Our starting design is a 69-residue helical minibinder that lays its first helix across a predicted DNA-binding protein of the MmcQ/YjbR family, from Xanthomonadales. Every structure and every verdict on binding here comes from computation, with no experiment behind it.

The target sequence, possibly one domain of the protein: MAKKASQRDLDSWLGRLPGVSTDVKWGADLCYLVRDKMFCVYCLEGEGKGSLSFKAGEDRFLELTDRPGFVPAPYLARAHWVKLDDTSVLPREELQALLRQAYDLIVAKLPKKVQKELAAG

The starting binder: QSLEELLDDLEDAMQEAYKQDPEKFFKFMEKNFQPDGKLKVSEEEAEKDAKDFDPALGMKILKLMKLAQ

Folding the sequences together gives this model.
Amino acid sequence: MAKKASQRDLDSWLGRLPGVSTDVKWGADLCYLVRDKMFCVYCLEGEGKGSLSFKAGEDRFLELTDRPGFVPAPYLARAHWVKLDDTSVLPREELQALLRQAYDLIVAKLPKKVQKELAAG
Amino acid sequence: QSLEELLDDLEDAMQEAYKQDPEKFFKFMEKNFQPDGKLKVSEEEAEKDAKDFDPALGMKILKLMKLAQ
Repeated sequence: MAKKASQRDLDSWLGRLPGVSTDVKWGADLCYLVRDKMFCVYCLEGEGKGSLSFKAGEDRFLELTDRPGFVPAPYLARAHWVKLDDTSVLPREELQALLRQAYDLIVAKLPKKVQKELAAG
Repeated sequence: QSLEELLDDLEDAMQEAYKQDPEKFFKFMEKNFQPDGKLKVSEEEAEKDAKDFDPALGMKILKLMKLAQ
């Protein structure tokens, strides 16, 4: 099993992506957003501490939800979001790639003008 | 409206509701819907609860959840 992903790991992996911002909501949910749209939510506290929810996309949704530790995200399964209760069940490189894909999926749905602005930095 | 567009609209509406008030949003969702999105109260009760949450956004979410079934 891999080492559990921390907030520091997520900030390192995602904080450098163009246009990424964070927000902490009641219930201690650390949200990663691009242009005001969430692509990843990390639980900071409580029983679910260390869990992640993220957009998996149509291509990976069935594969991921068949694996131990993944479930369809409540209410957002039809939009192909997944919840991963324990990040240590994945190699860290694979988790990082899935979170980058979540970012890319949300960016791809933004207006083309916004996509160009993000690419220009 | 394609299914993809409907699901994108639903995702956007849910994200907006969550950002507005996560606790109120999840209480609305938990009372009215199963985790898979199936309605667990009457349509009349769901409309009342949606309006109590936010007359525009709550009703939009309820409509999109029903269409996505």

Along the binder's first helix, Leu7 rests on the target's Arg78, while Asp8, Glu11 and Asp12 form salt bridges with target Lys109, Lys55 and Lys37, respectively. Binder Met14 lies against target Tyr75 and Leu76, Gln15 hydrogen-bonds to the backbone of target Met38, and Tyr18 hydrogen-bonds to target Asp29. Further along the binder, Phe26, Met29 and Pro35 gather around that same Tyr75. Edits always refer to the binder, and each round is compared with the reference, the best design up to that point.

We begin with Leu3Phe and Tyr18Asp, and predicted affinity decreases sharply. No reliable bound arrangement emerges. Leu3 had no lasting contact with the target, but Tyr18 lay against the target's Lys25, Asp29, Cys31 and Met38. Aspartate offers much less surface and would put a negative charge near Asp29, so it is the likelier culprit, though the edits are not separated.

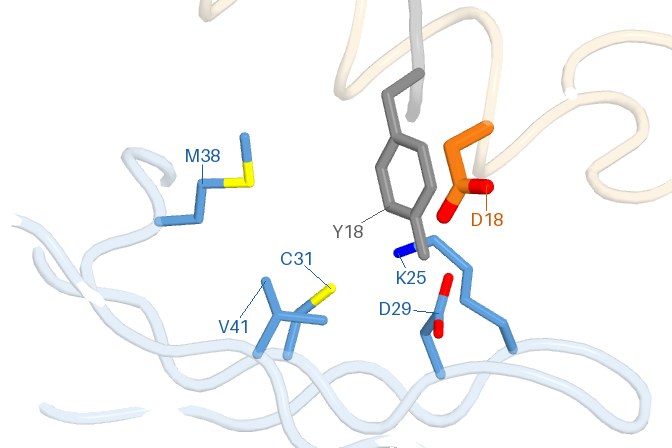
Tyr18Asp near target Lys25, Asp29, Cys31 and Met38, with the old side chain in gray, the new one in orange and target residues in blue. Each close-up shows one of several predicted models, with close polar atoms joined by dashes; the discussion ignores those that don't recur across predictions.

The next round combines Leu3Tyr, Leu7Asp, Glu11Gln and Gln15Ile. Predicted binding is far weaker, and the model cannot settle the binder on the target. Leu7 had packed against target Arg78, Glu11 had reached target Lys55, Ala79 and Trp81, and Gln15 had bonded to the target's Met38 backbone. Isoleucine's side chain cannot make that hydrogen bond, which is one plausible cost among several.

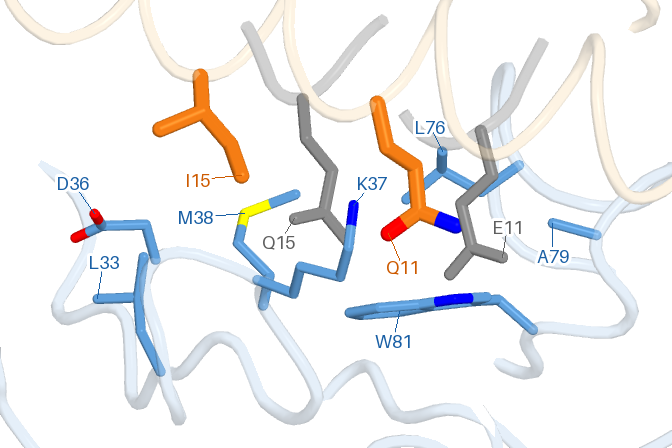
Glu11Gln and Gln15Ile beside target Lys37, Met38, Ala79 and Trp81.

With Gln15Gly and Pro35Lys, predicted affinity decreases. Lysine keeps the backbone hydrogen bond that proline made with target Tyr75. Glycine, however, gives up the packing on target Lys37 and the bond to Met38, which it now only grazes. Binder Lys19 gains contact with target Leu33, but losing the glutamine probably matters more, especially as glycine also tends to loosen a helix.

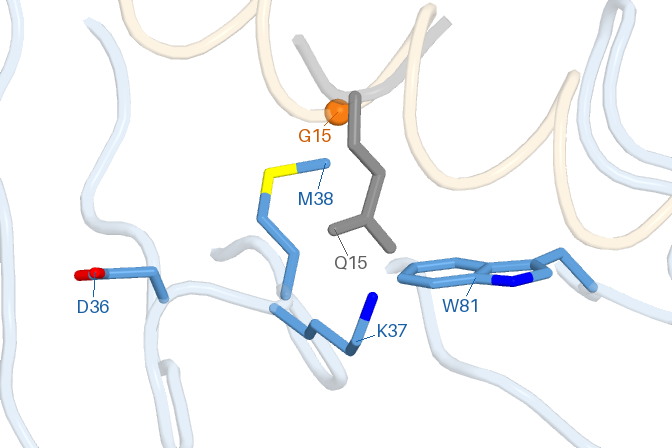
Gln15Gly next to target Asp36, Lys37, Met38 and Trp81.

Glu4Leu and Met29Arg together give weaker predicted binding. Position 4, on the first helix, goes from no stable contact to brushing target Glu58. On the second helix, arginine leans on target Tyr75 as methionine did. The contacts offer no clear explanation, although a charged group may suit that ring's surroundings less well than a nonpolar one.

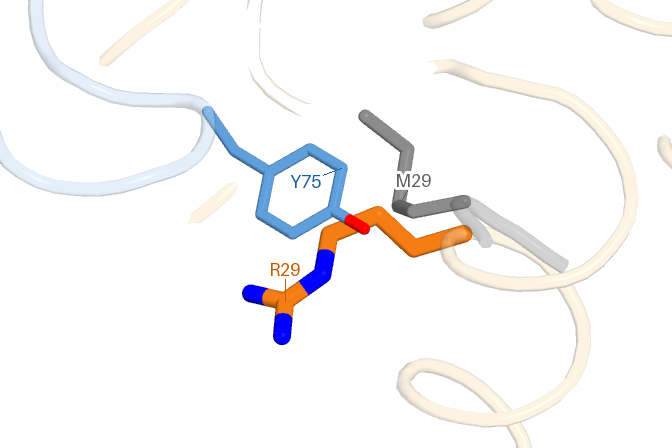
Met29Arg alongside target Tyr75.

Now we try Leu3Tyr with Met14Ile, and predicted affinity increases. Tyr3 stays clear of the target, while Ile14 meets target Tyr75 and Leu76 just as methionine did. Binder Phe26 also picks up target Trp26. A compact, less flexible side chain may fit this hydrophobic patch better, but we cannot credit either edit alone. Both are carried into the new reference.

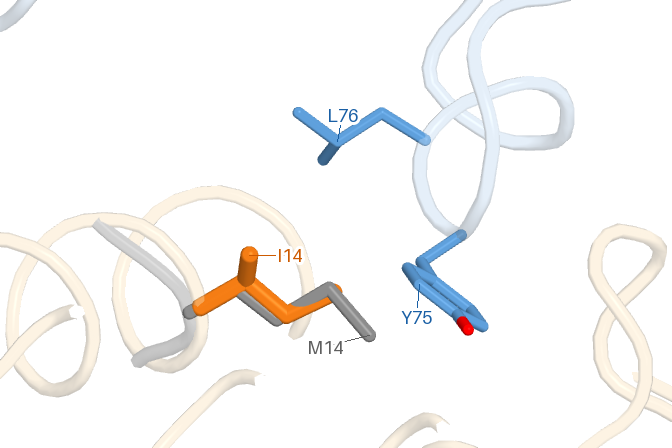
Met14Ile against target Tyr75 and Leu76.

From there, Asp8Leu and Tyr18Met make predicted binding much weaker. Leu8 still touches target Lys109, but has no charge to complement it. Met18 keeps contact with target Met38 and loses tyrosine's contacts with Lys25 and Asp29, including the hydrogen bond. Binder Gln15 gains packing on target Lys37. Either edit could be responsible, and position 18 finds no new partner in this setting.

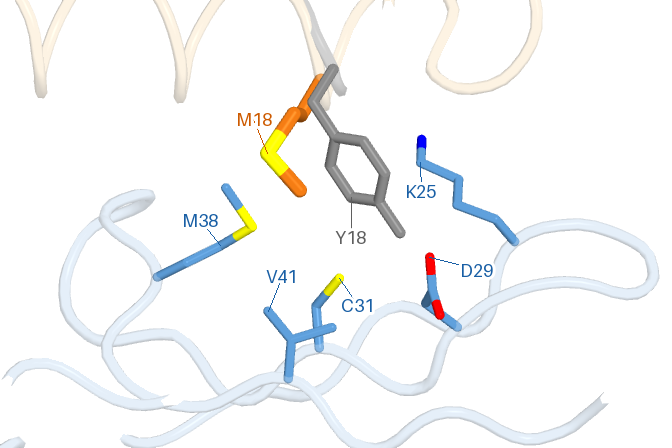
Tyr18Met among target Lys25, Asp29, Cys31, Met38 and Val41.

Our next pair is Glu11Phe and Tyr18His, for which predicted affinity falls steeply. The binder has no dependable placement. In the reference, Glu11 bridges to target Lys55 and Lys109 and hydrogen-bonds to Trp81, while Tyr18 bonds to target Asp29. A phenyl ring may be too bulky for the space at position 11, and the shorter histidine may fill tyrosine's place poorly.

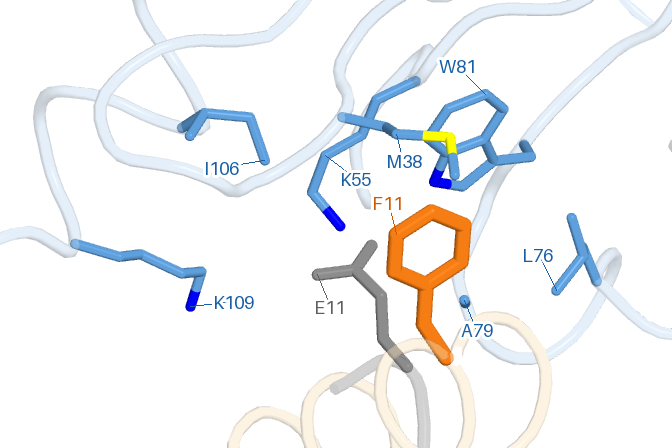
Glu11Phe near target Lys55, Ala79, Trp81 and Lys109.

When Ile14Tyr is paired with Lys19Arg, predicted binding is weaker. Tyr14 still meets target Tyr75 and Leu76, but binder Phe26 comes away from target Trp26 and Tyr75, suggesting that the larger ring disturbs its neighbors. Arg19 retains lysine's bond to the target's Asp36 backbone and loses its hold on target Lys25, which may also contribute.

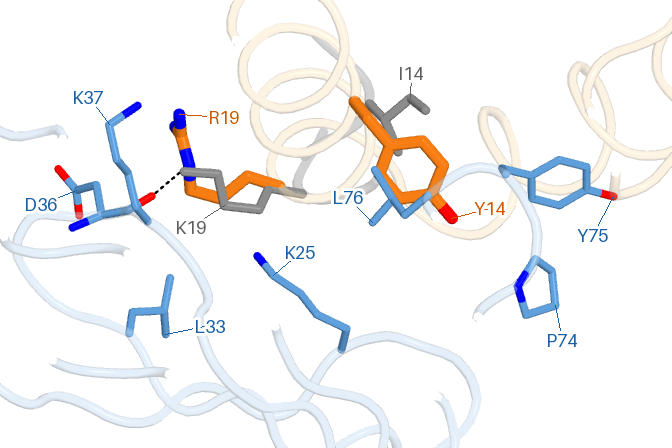
Lys19Arg and Ile14Tyr with target Lys25, Asp36, Tyr75 and Leu76.

This round brings Glu23Lys and Pro35Glu, and predicted affinity goes down. Position 23 rests on target Trp26 with either charge. Pro35, in a loop, had packed against target Pro74 and made a backbone bond to Tyr75, whereas glutamate only skims Tyr75. Binder Phe33 loses that tyrosine too, and binder Tyr18 and Phe26 lose target Lys25 and Trp26, respectively. Proline's rigidity may help hold the loop in place.

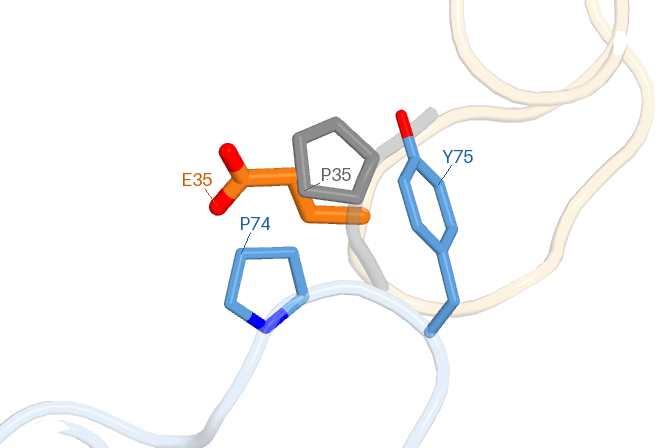
Pro35Glu beside target Pro74 and Tyr75.

Asp8Ala, Ile14Phe, Glu30Lys and Glu45Ile come next, with a large decrease in predicted affinity. Ala8 hardly reaches target Lys109. Phe14 keeps target Tyr75 and Leu76, but binder Phe26 slips off target Trp26 and binder Phe33 off Tyr75, again hinting at crowding by a ring at position 14. Position 30 remains marginal and position 45 stays off the interface. The blame cannot be assigned to one edit.

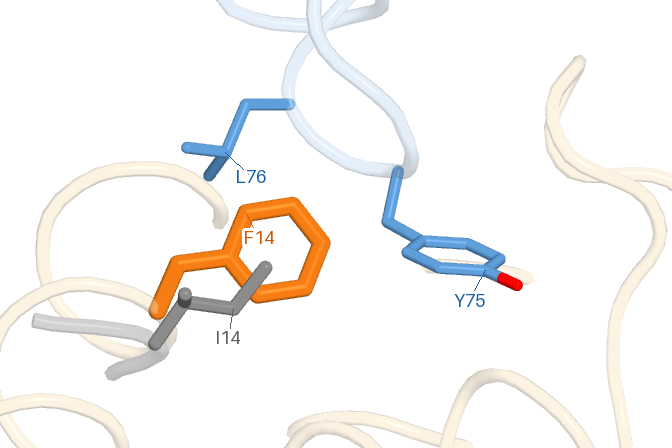
Ile14Phe against target Tyr75 and Leu76.

Predicted binding is also far weaker with Glu11Tyr, Gln15Asn, Phe26Met and Gln34Ser. No convincing complex forms. Position 11 again receives a large ring, asparagine may be too short to reach the target's Met38 backbone, and methionine replaces the aromatic face that met target Trp26 and Tyr75. Gln34 had only brushed Tyr75, making it the least obvious suspect.

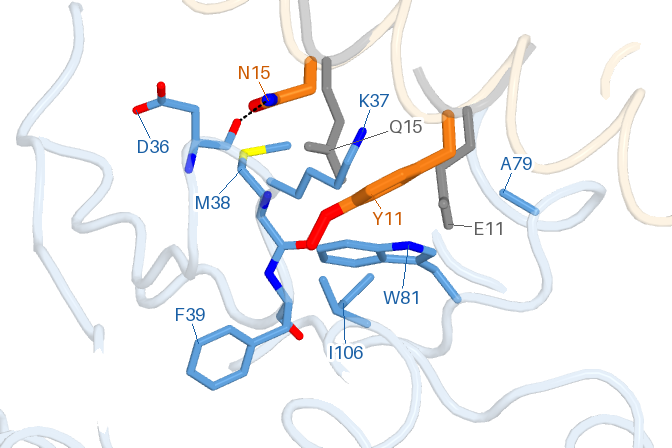
Glu11Tyr and Gln15Asn near target Lys37, Met38, Ala79 and Trp81.

We turn to Glu11Val and Leu67Ala, and predicted binding is stronger. Valine gives up glutamate's salt bridges and hydrogen bond, sitting lightly among target Met38, Leu76, Ala79 and Trp81. A small nonpolar group plausibly suits those surroundings, though the edit at position 67, off the interface, could contribute. Binder Glu4 now bridges to target Lys109, Leu7 reaches target Ala79, and Gln15 adds a bond to the target's Asp36 backbone. Binder Tyr18, Lys19 and Phe26 lose target Met38, Asp36 and Trp26, respectively, suggesting that the binder has shifted. This becomes the reference.

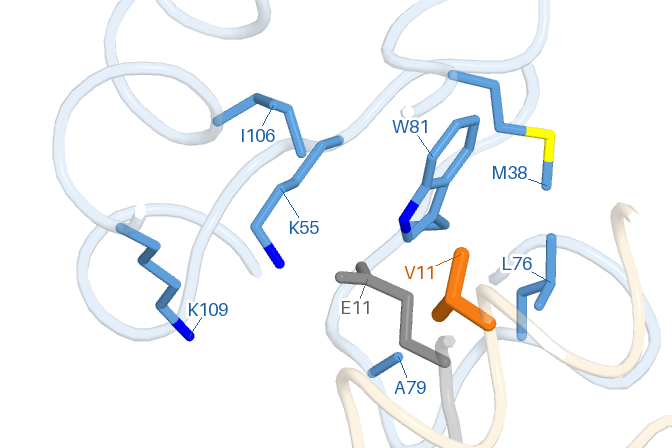
Glu11Val among target Met38, Lys55, Leu76, Ala79, Trp81 and Lys109.

On that background, Asp8Glu, Asp12Glu, Gln15Glu and Lys19Glu cause predicted affinity to plunge. The model finds no trustworthy way to dock the binder. The aspartates had paired with target Lys109 and Lys37, and longer acids might not align as well. Glu15 cannot donate glutamine's hydrogen bonds to the target backbone, and Glu19 would bring negative charge near target Asp23.

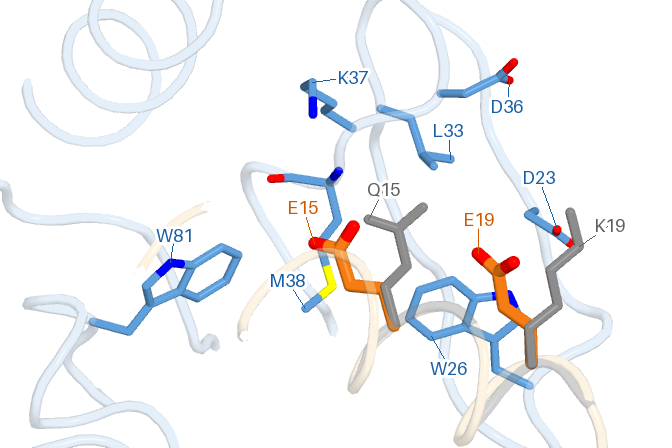
Gln15Glu and Lys19Glu, with the variant laid onto the earlier design's pose, near target Asp23, Asp36, Lys37 and Met38.

With Glu4Leu and Lys38Gly, predicted binding is weaker. Glu4 had formed a salt bridge with target Lys109, while leucine makes only glancing contact with that lysine and target Glu58. The lost charge pair is a reasonable explanation here, though glycine at position 38, away from the target, could also loosen the binder's loop.

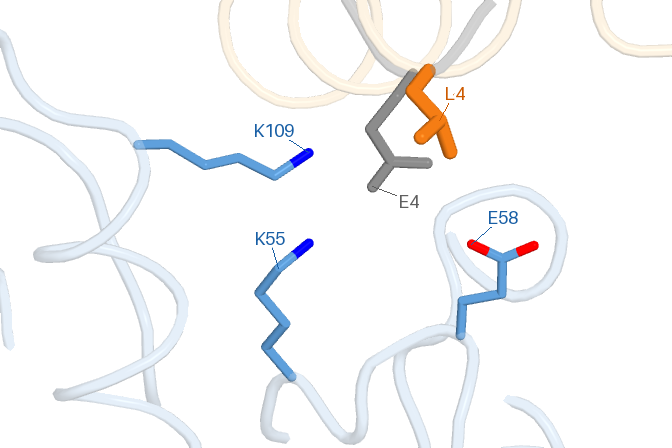
Glu4Leu near target Lys55, Glu58 and Lys109.

Leu7Pro and Asp12Gly follow, and predicted affinity decreases greatly. The bound position becomes uncertain. Leu7 had packed against target Arg78 and Ala79, and Asp12 had bridged to target Lys37. Beyond removing those side chains, proline and glycine both disfavor helices, so they probably undermine the main binding helix itself.

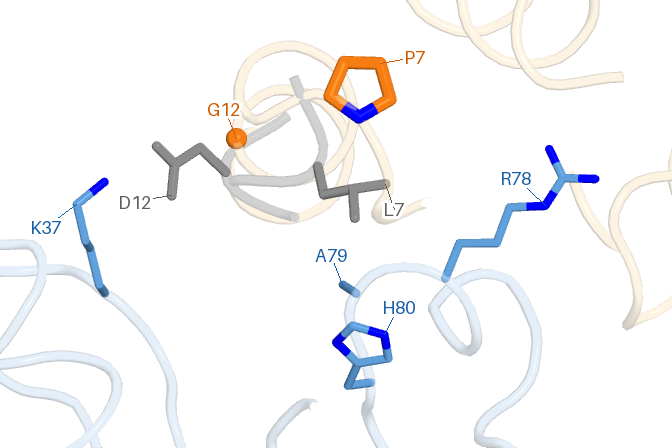
Leu7Pro and Asp12Gly beside target Lys37, Arg78, Ala79 and His80.

Then come Ile14Met and Glu30Lys, which leave predicted binding much weaker. Methionine touches both target Tyr75 and Leu76, where isoleucine now touches only Leu76, and position 30 grazes Tyr75 either way. The contacts do not explain the drop. It agrees with the earlier hint favoring isoleucine, but Glu30Lys has also appeared in a poor variant before.

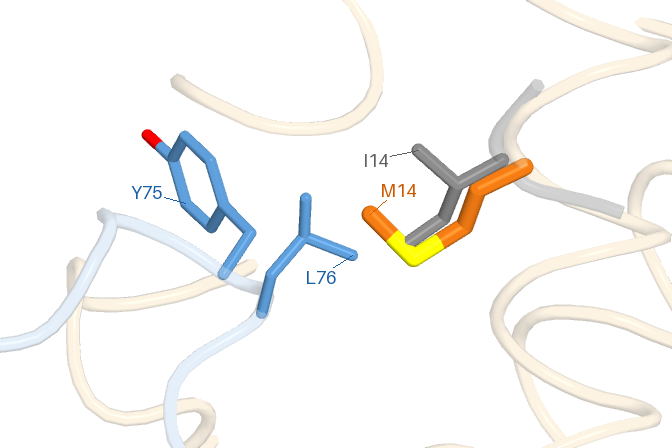
Ile14Met next to target Tyr75 and Leu76.

We now combine Tyr18Met, Asp52Glu, Ala56Glu and Ala68Ser, and predicted affinity increases. Position 18 trades its hydrogen bond with target Asp29 for packing against target Trp26, a good partner for methionine. Ser68 bonds through its backbone to target Arg78, which alanine only brushed, and binder Met65 gains target Tyr75. The new glutamates have no lasting target contact. Tyr18Met fared badly earlier, but with different companion edits and before Glu11Val, so its value may depend on context. All four edits are kept.

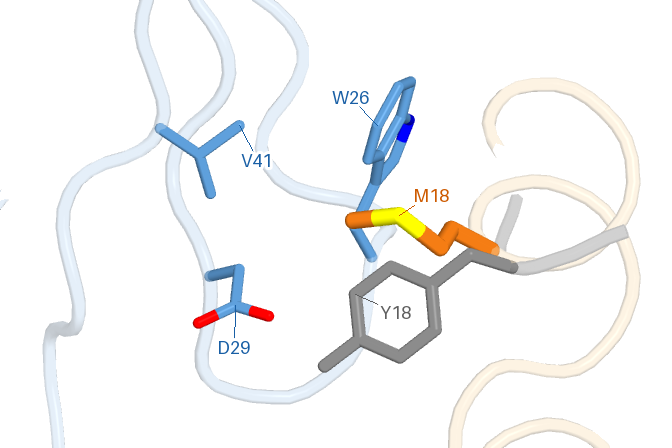
Tyr18Met with target Trp26, Asp29 and Val41.

That design is the best overall, with a confidently modelled interface and far stronger predicted binding than the start. It carries Leu3Tyr, Glu11Val, Met14Ile, Tyr18Met, Asp52Glu, Ala56Glu, Leu67Ala and Ala68Ser.

Its sequence is: QSYEELLDDLVDAIQEAMKQDPEKFFKFMEKNFQPDGKLKVSEEEAEKDAKEFDPELGMKILKLMKASQ

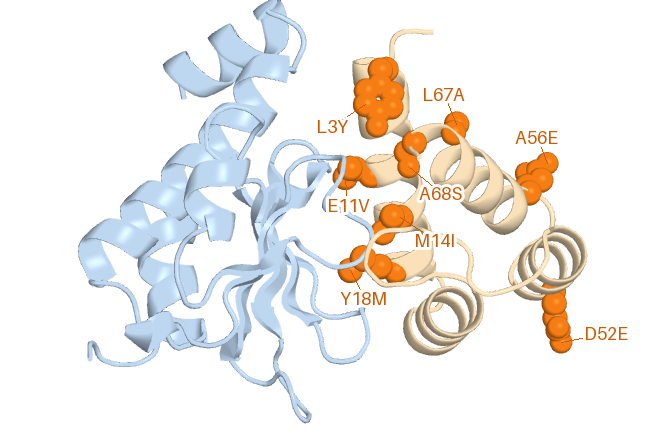
The whole final complex, with the target in pale blue, the binder in pale orange and side chains that differ from the start as orange spheres.

So what does this target want? The predictions favor an intact first helix with acidic Glu4 and Asp8 facing target Lys109, Asp12 facing target Lys37, and Leu7 against target Arg78 and Ala79. In its middle, they favor small, nonpolar valine at position 11, isoleucine at 14 against target Leu76, and glutamine at 15 to bond with the target backbone at Asp36 and Met38.

Around the target's exposed rings, the predictions favor largely nonpolar packing. Binder Met18, Lys19 and Pro22 join Gln15 at Trp26, while binder Met29, Phe33, Pro35 and Met65 surround Tyr75. The backbone of the binder's tail bonds to target Arg78.

They disfavor aromatic rings at positions 11 and 14, aspartate or histidine at 18, replacing Gln15 or Pro35, removing the acids at 4, 8 and 12, and putting proline or glycine in the first helix. Because every round changes several residues, these preferences are inferences from combinations, and they remain to be tested at the bench.